# Shaping a nanobody against a bacterial CPCC protein

The target is a bacterial cysteine-rich CPCC domain-containing protein: MKEHNCRVCGLDIEDKPWGEDEKCPTYEVCLCCGVEFGNEDYTIESTKEYRKQWIKKGCLWFNSKKKPENWNFEEQMLDIPVEYK

The starting binder is a nanobody (VHH): QWQLVESGGGLVQAGGSLRLSCTASGRSFLIHSAGWYRQTAGNEREWVAYIRFLGKADYADSVKGRFTISRDNAKNTVYLQMNSLKPEDTAVYYCAAKVVITVTRGTARLEDSWGQGTPVTVSS

Co-folded model of the target and the binder:
Amino acid sequence: MKEHNCRVCGLDIEDKPWGEDEKCPTYEVCLCCGVEFGNEDYTIESTKEYRKQWIKKGCLWFNSKKKPENWNFEEQMLDIPVEYK
Amino acid sequence: QWQLVESGGGLVQAGGSLRLSCTASGRSFLIHSAGWYRQTAGNEREWVAYIRFLGKADYADSVKGRFTISRDNAKNTVYLQMNSLKPEDTAVYYCAAKVVITVTRGTARLEDSWGQGTPVTVSS
């Protein structure tokens, strides 16, 4: 569900990063891509630019200790909300 | 408990260089983004430079071209390289960072934190 997924990287998140109506960001950060919800993912354009830079840097996890052992980049990208792909 | 720790300050002649470091010590709390600020006696703290998680940096006009902010995420450390120093750069330099305080499924909550400051004196 897009309401539980990071706009940048598709990570499934316990709390809705943009609230119930996708308008109220939590201002927390994604453990995968490091985006701050409400900042770099504010617009479709800024989201895509942050993703581009994150991919260019090698898709590094912000908190590497939380990275799943069999993490698959392409599979996670499928979970990006469609408007932000 | 943890805190931000600055190092690398000191006395230097005009035209010289110093490299400041800032790291979170005590616990393994990650620095998400960070900046450097400076303060002279009787004045408010002045923003100097800021670096985001992916490395994008911004600078105050007064230091552009002379100062470079960088980060080494493996060492959880942020640096300020100060070149072509001028007497007006004399100040106490503070590191300020957004540091992880809580981790949940998929997210981290951040808190703003400040170091104790490191004095820099640039003599003419």
């Amino acid at each position: 569900m897009k309401e539980h997924n990071c706009r940048v990287c598709g990570l499934d998140i316990e709390d809705k990063p943009w609230g119930e109506d996708e308008k109220c960001p939590t201002y927390e950060v994604c453990l995968c891509c490091g985006v701050e919800f409400g900042n770099e993912d504010y617009t479709i354009e800024s989201t895509k630019e942050y993703r581009k830079q994150w991919i260019k840097k090698g898709c590094l996890w912000f908190n590497s200790k939380k990275k799943p052992e069999n993490w698959n980049f392409e599979e996670q990208m499928l979970d990006i909300p469609v408007e932000y792909k | 408990q943890w805190q931000l720790v600055e190092s690398g300050g000191g006395l230097v002649q005009a035209g010289g260089s110093l490299r400041l470091s800032c790291t979170a010590s005590g616990r393994s709390f990650l620095i998400h983004s960070a900046g450097w600020y400076r303060q002279t006696a009787g004045n408010e703290r002045e923003w100097v430079a800021y670096i985001r998680f992916l490395g994008k940096a911004d600078y105050a006009d007064s230091v552009k071209g002379r100062f470079t902010i960088s980060r080494d995420n493996a060492k959880n450390t942020v640096y300020l390289q100060m070149n072509s120093l001028k007497p007006e750069d004399t100040a106490v330099y503070y590191c300020a960072a957004k540091v992880v305080i809580t981790v949940t499924r998929g997210t981290a909550r951040l808190e703003d934190s400040w170091g104790q400051g490191t004095p820099v004196t640039v003599s003419s």

Nothing here has been tested at the bench: all structures and effects on binding are a model's predictions. Residues are numbered sequentially along each chain, not by an antibody scheme.

All three binder loops meet the site. CDR1 lies against target V29, F62 and N63. CDR2 reaches target C33, G34 and F62, along with the helix carrying Y50, Q53 and W54. CDR3 makes backbone hydrogen bonds with target E14, V29 and L31, and salt bridges with target D12 and E36.

Each trial swaps binder residues in the best design so far, called the reference, and is judged against it.

## 1. V100->A and V103->Y

In CDR3, V100 rests against target F62 and V103 against target L31.

Together the swaps give a better predicted binder, which becomes the reference. A100 and Y103 keep the same partners, and binder R105 gains a hydrogen bond to the backbone of target D12. The loop may settle more favorably, though neither swap can be credited alone.

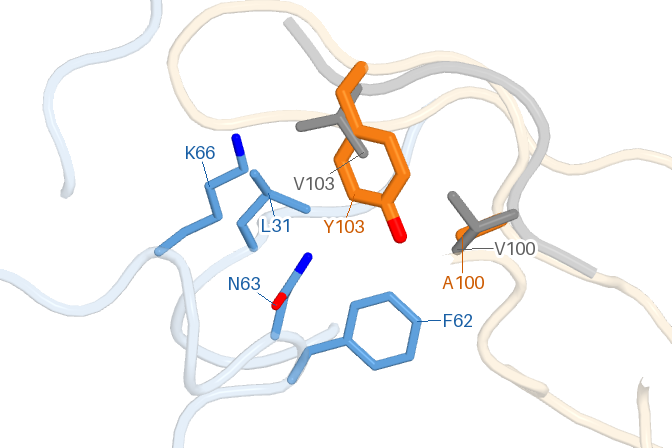
V100->A and V103->Y near target L31, F62, N63 and K66, with old side chains gray, new ones orange and target residues blue. Dashes in these pictures mark polar contacts in a single prediction; some don't hold up in repeat predictions, and the text doesn't count them.

## 2. F53->Y and L54->F

In CDR2, F53 touches target C33, G34 and F62, while L54 lies on the target helix at Y50, Q53 and W54.

The modelled interaction gets weaker, so the reference stands. Y53 loses target C33, and F54 additionally reaches target K57. Two enlarged neighbors may crowd the loop, despite the added contact.

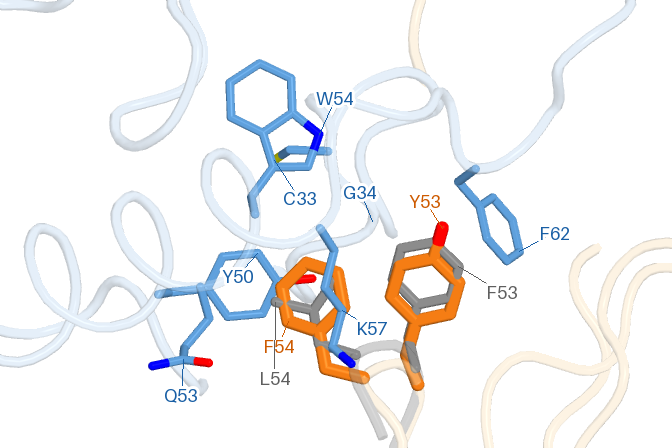
F53->Y and L54->F beside target C33, G34, Y50, Q53, W54, K57 and F62.

## 3. L30->W, T104->S, R109->I and L110->I

L30 in CDR1 contacts target F62 and N63. In CDR3, T104 grazes target E14, E28 and L31, R109 leans on target E28, and L110 meets target V29.

This set is a predicted loss and is dropped. W30 keeps target F62 but loses N63, while the other positions keep their partners. Tryptophan may be too bulky here, although removing a positive charge beside target E28 could also matter.

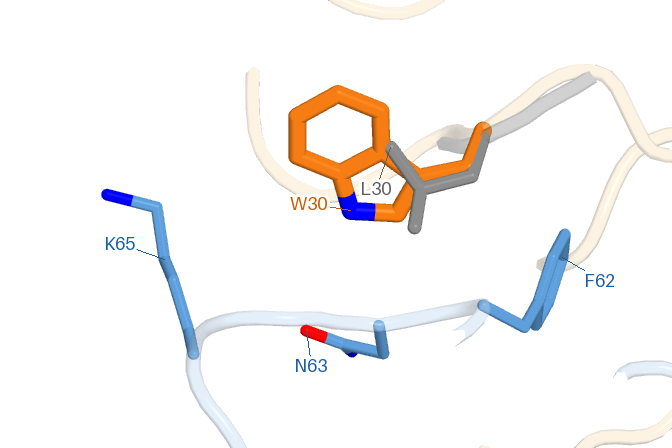
L30->W beside target F62, N63 and K65.

## 4. H32->W and R105->H

H32 in CDR1 touches target V29 and F62 and hydrogen-bonds to the backbone of target G34. R105 in CDR3 holds target D12 by a salt bridge and a hydrogen bond, and its backbone bonds to target E14.

The pair is predicted to weaken binding and is not kept. W32 adds target E36. H105 touches target I13 and E14 but lets go of D12, and binder F53 loses target C33. Histidine is shorter than arginine and mostly neutral, so the missing salt bridge is a plausible cost.

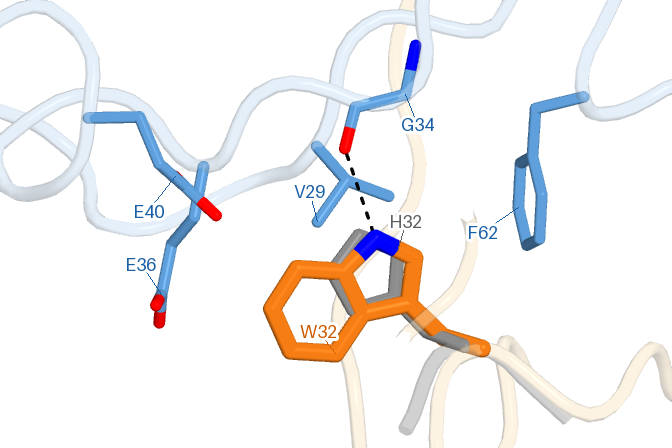
H32->W among target V29, G34, E36, E40 and F62.

## 5. R105->K and A108->N

R105 engages target D12 and E14. Further along CDR3, A108 pairs its backbone with that of target V29.

The result is a far poorer predicted binder, leaving the reference in place. K105 stays on target E14 but loses D12. N108 keeps its backbone bond and meets target L31, which binder Y103 no longer touches. Lysine may lack the reach and hydrogen-bonding geometry of arginine, and polar asparagine may sit badly against a leucine.

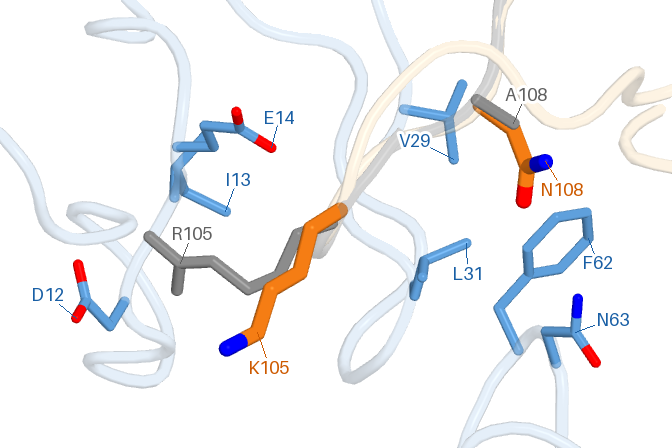
R105->K and A108->N with target D12, E14, V29 and L31.

## 6. L54->F and K98->F

L54 sits against target Y50, Q53 and W54. K98, at the base of CDR3, forms a salt bridge with target E36.

By the model, this variant is less likely to bind, and it is set aside. F54 trades target Q53 for K57, binder F53 loses target C33, and F98 finds no lasting partner. A neutral ring cannot replace a charge pair, though the CDR2 swap may contribute too.

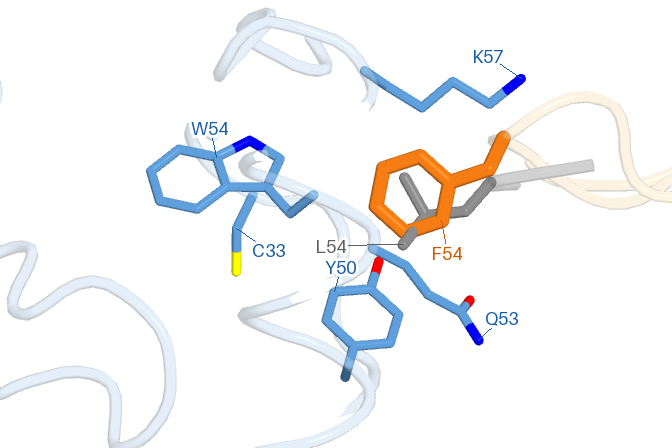
L54->F near target C33, Y50, Q53, W54 and K57.

## 7. Y103->F

Y103 lies against target L31, and this swap removes only its hydroxyl.

Predicted binding weakens, so tyrosine stays. F103 makes no persistent target contact, and binder F53 loses target C33. The hydroxyl may help position the ring, perhaps through nearby polar groups on the target.

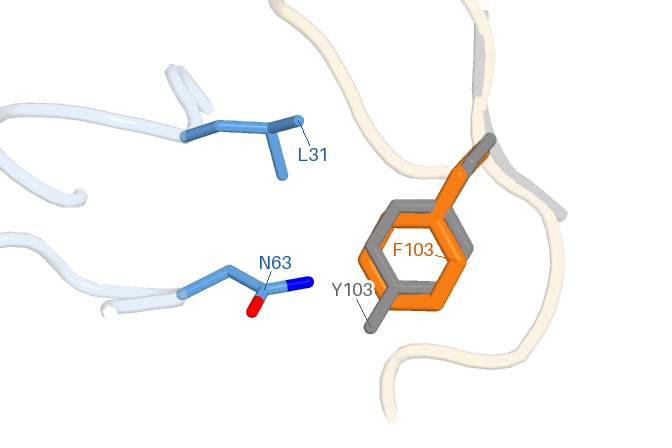
Y103->F beside target L31 and N63.

## 8. L54->F

Here L54, which touches target Y50, Q53 and W54, is changed on its own.

The swap is a predicted loss and is discarded. F54 gains target K57 but gives up Q53, and binder F53 parts from target C33. Both side chains are hydrophobic, which suggests that shape matters: branched leucine seems to fit this helix better than a flat ring.

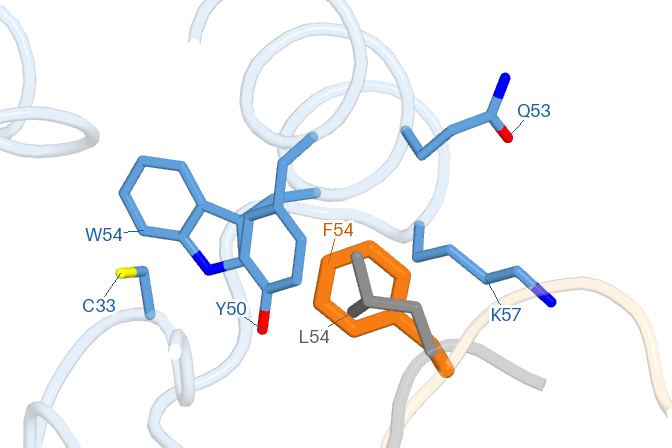
L54->F with target C33, Y50, Q53, W54 and K57.

## 9. L30->F

L30 rests on the target loop at F62 and N63.

Phenylalanine makes a poorer predicted binder, and leucine is retained. F30 keeps both partners and adds target K65, so the contacts do not explain the loss. Touching more residues need not mean fitting better.

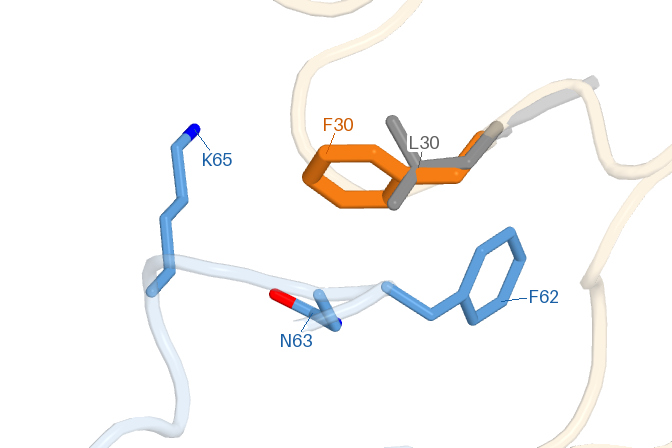
L30->F near target F62, N63 and K65.

## 10. L30->D, L54->V, A100->L and T107->I

L30 touches target F62 and N63, L54 the target helix, and A100 target F62. T107 in CDR3 nestles against target I13, E28 and F37, with a hydrogen bond to E28.

The modelled interaction gets much weaker, and no swap is kept. D30 loses target N63, L100 gains it, and V54 keeps its partners. I107 picks up target D15 but loses F37 and the bond to E28. Elsewhere, binder S28 and Y103 gain hydrogen bonds to target K65 and K66 respectively, while binder R105 loses its bond to the backbone of target D12. Placing a charged aspartate against target F62 is one of several possible costs.

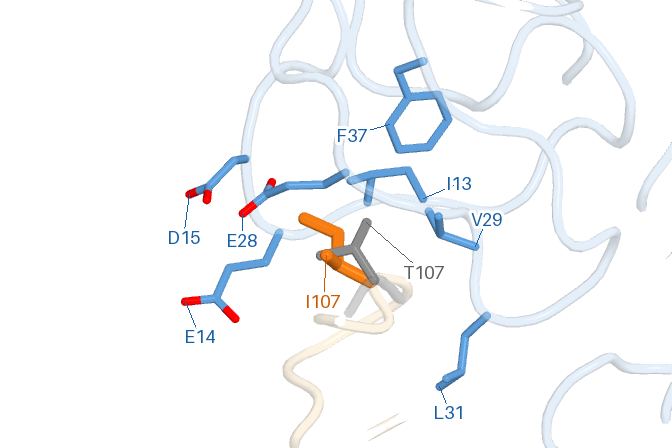
T107->I among target I13, D15, E28 and F37.

## 11. L54->G and G106->A

L54 covers target Y50, Q53 and W54. G106 in CDR3 shares a backbone hydrogen bond with target L31.

These swaps are predicted to weaken binding, and the reference holds. G54 offers only a backbone bond to target K57. A106 keeps its bond and adds target L11 and I13, but binder R105 loses its salt bridge to target D12 and its backbone pairing with E14. Uncovering the helix probably costs something, and the new methyl group may displace R105.

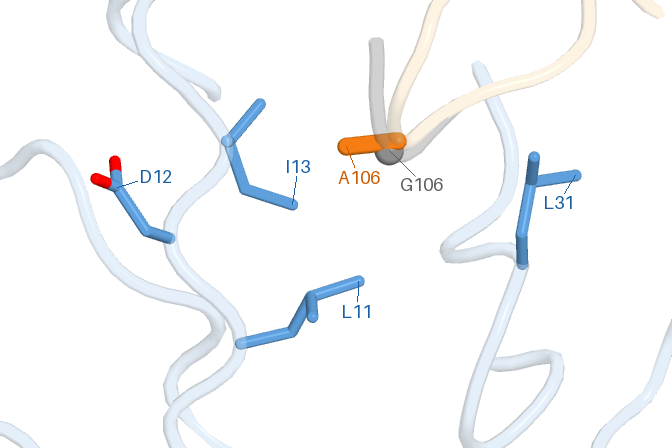
G106->A beside target L11, D12, I13 and L31.

## 12. L54->G, R105->H, G106->A and R109->Y

L54 contacts the target helix, R105 holds target D12 and E14, G106 bonds to target L31, and R109 leans on target E28.

The model finds this design less likely to bind, so it is dropped. G54 and A106 behave as in trial 11, Y109 stays on target E28, and binder Y103 gains target N63. H105 merely rests against target E14. The lost polar bonds and helix packing probably outweigh the additions.

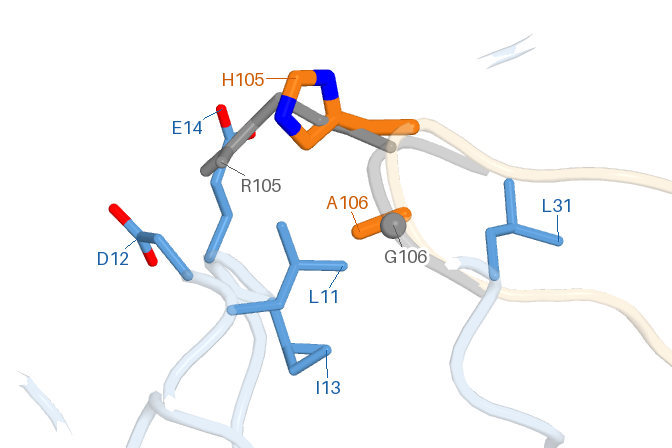
G106->A and R105->H with target L11, D12, I13, E14 and L31.

## 13. H32->Q

H32 lies against target V29 and F62 and hydrogen-bonds to the backbone of target G34.

Glutamine is predicted to strengthen binding, and this design becomes the reference. Q32 preserves those contacts, while binder L110 now also touches target E36. A flexible amide may supply the hydrogen bond with an easier fit than a ring allows.

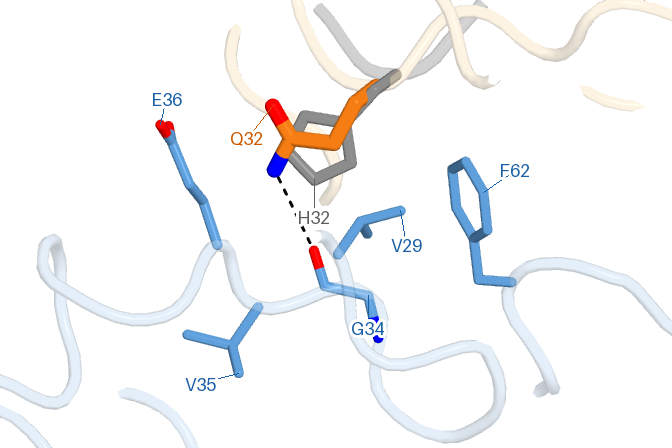
H32->Q among target V29, G34, V35, E36 and F62.

## 14. F53->Y, I101->V, T102->S and T107->A

F53 touches target C33, G34 and F62. In CDR3, I101 and T102 have no stable target partners, while T107 contacts target I13, E28 and F37 and hydrogen-bonds to E28.

The combination is a predicted gain, and all four swaps enter the reference. Y53 keeps its partners, V101 and S102 remain off the interface, and A107 only rests on target E28. Binder L54 gains target K57, and binder T104 settles against target E14. Smaller CDR3 side chains may let the loops seat better, but no single swap is isolated.

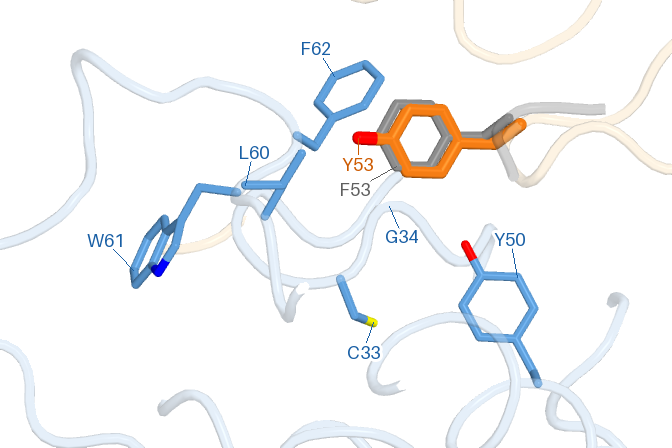
F53->Y near target C33, G34, Y50, L60, W61 and F62.

## 15. Q32->H, R105->G, A107->G and A108->V

Q32 contacts target V29, G34 and F62, and R105 holds target D12 and E14. A107 touches target E28, and A108 pairs with the backbone of target V29.

A large predicted loss follows, and the reference is unchanged. H32 keeps the same contacts, and V108 adds packing against target V29, L31 and F62. Both glycines only skim the target, and binder T104 leaves target E14. Losing the arginine anchor while making the loop more flexible is a likely cause, alongside the reversal of trial 13.

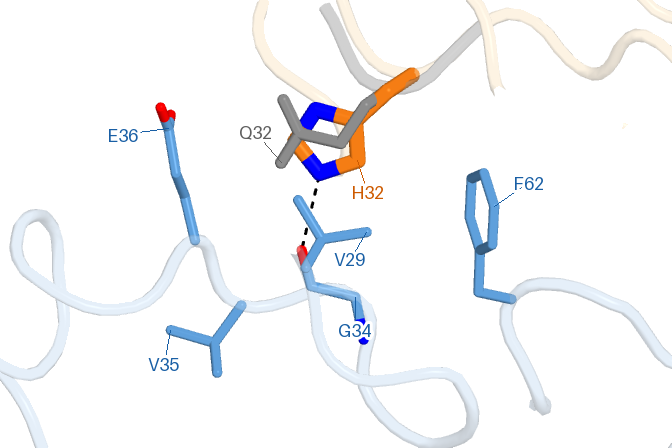
Q32->H beside target V29, G34, V35, E36 and F62.

## 16. Y53->F and L54->F

Y53 meets target C33, G34 and F62, while L54 spans target Y50, Q53, W54 and K57.

This is a poorer predicted binder and is not carried forward. F53 keeps its partners, but F54 loses target Q53. Given trial 8, the ring at position 54 could account for the result, leaving the value of the Y53 hydroxyl unsettled.

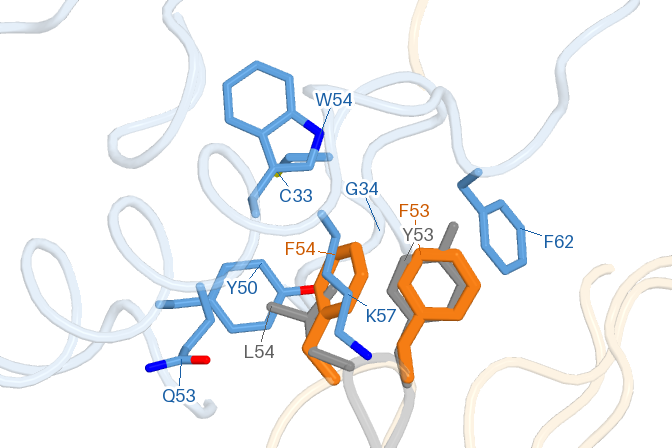
Y53->F and L54->F with target C33, G34, Y50, Q53, W54, K57 and F62.

## 17. L54->N and L110->F

L54 lies along the target helix from Y50 to K57, and L110 touches target V29 and E36.

The model rates binding far less likely, and both leucines stay. N54 retains only target Y50. F110 keeps its partners, and binder R109 gains a salt bridge with target E28. Polar asparagine is probably a poor cover for the helix's aromatic face, though extra bulk at position 110 may share the blame.

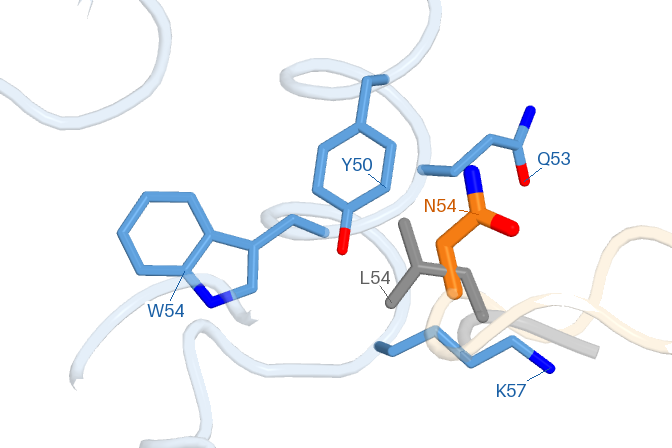
L54->N beside target Y50, Q53, W54 and K57.

## 18. A100->F, T104->R, A107->Y and R109->H

Within CDR3, A100 touches target F62, T104 target E14 and A107 target E28, which R109 only brushes.

The swaps are predicted to weaken binding greatly and are rejected. The model cannot place this binder reliably, so there are no contacts to interpret. Large rings replacing alanines might obstruct the loop, but that is conjecture.

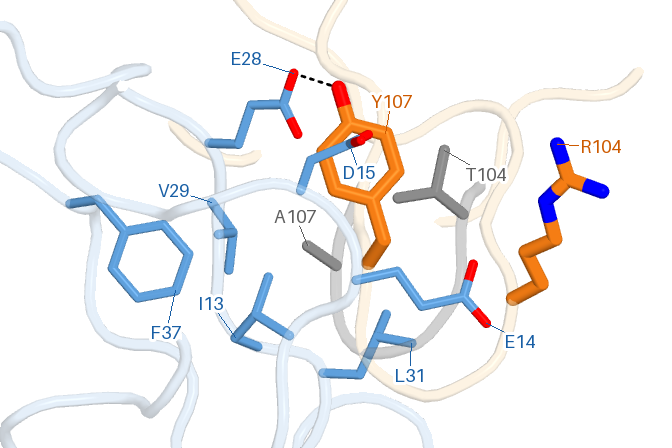
A107->Y and T104->R with target I13, E14, D15, E28, V29, L31 and F37.

## The resulting design

The best design overall comes from trial 14: QWQLVESGGGLVQAGGSLRLSCTASGRSFLIQSAGWYRQTAGNEREWVAYIRYLGKADYADSVKGRFTISRDNAKNTVYLQMNSLKPEDTAVYYCAAKVAVSYTRGAARLEDSWGQGTPVTVSS

It carries H32->Q, F53->Y, V100->A, I101->V, T102->S, V103->Y and T107->A. It is a far better predicted binder than the start, and its interface is modelled with confidence.

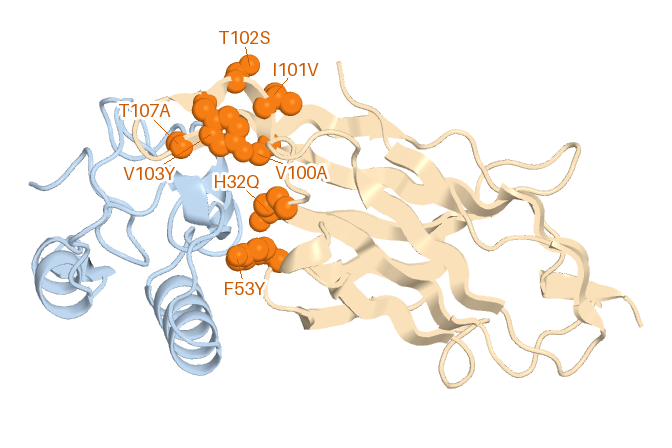
The whole final complex, with the target pale blue, the binder pale orange and side chains that differ from the start as orange spheres.

## What this target wants from a binder

The predictions favor a CDR3 whose backbone, at positions 105, 106 and 108, pairs with target E14, L31 and V29. Small residues accompany this fit: A100, G106, A107 and A108. Every design that enlarges one of them fares worse, although always with other swaps present.

Positive charges meet the target's acids: binder R105 pairs with target D12, binder K98 with target E36 and, in the final complex, binder R52 with target E40. No design replacing R105 or K98 is favored, even with lysine at 105.

On the hydrophobic surfaces, the predictions prefer leucine to phenylalanine at binder position 30, against target F62, and at position 54, against the target helix. Position 53 is aromatic throughout, with no clear verdict between its two rings. Single swaps support glutamine at 32, bonding to the backbone of target G34, and tyrosine at 103, which in the final complex touches target L31 and K66 and hydrogen-bonds to N63.

By these predictions, the changes to avoid are rings at binder positions 30 and 54 and removal of the Y103 hydroxyl. Combined swaps also argue, less directly, against a small or polar residue at 54, the loss of the salt bridges at 98 and 105, and added bulk where CDR3 runs close to the target backbone.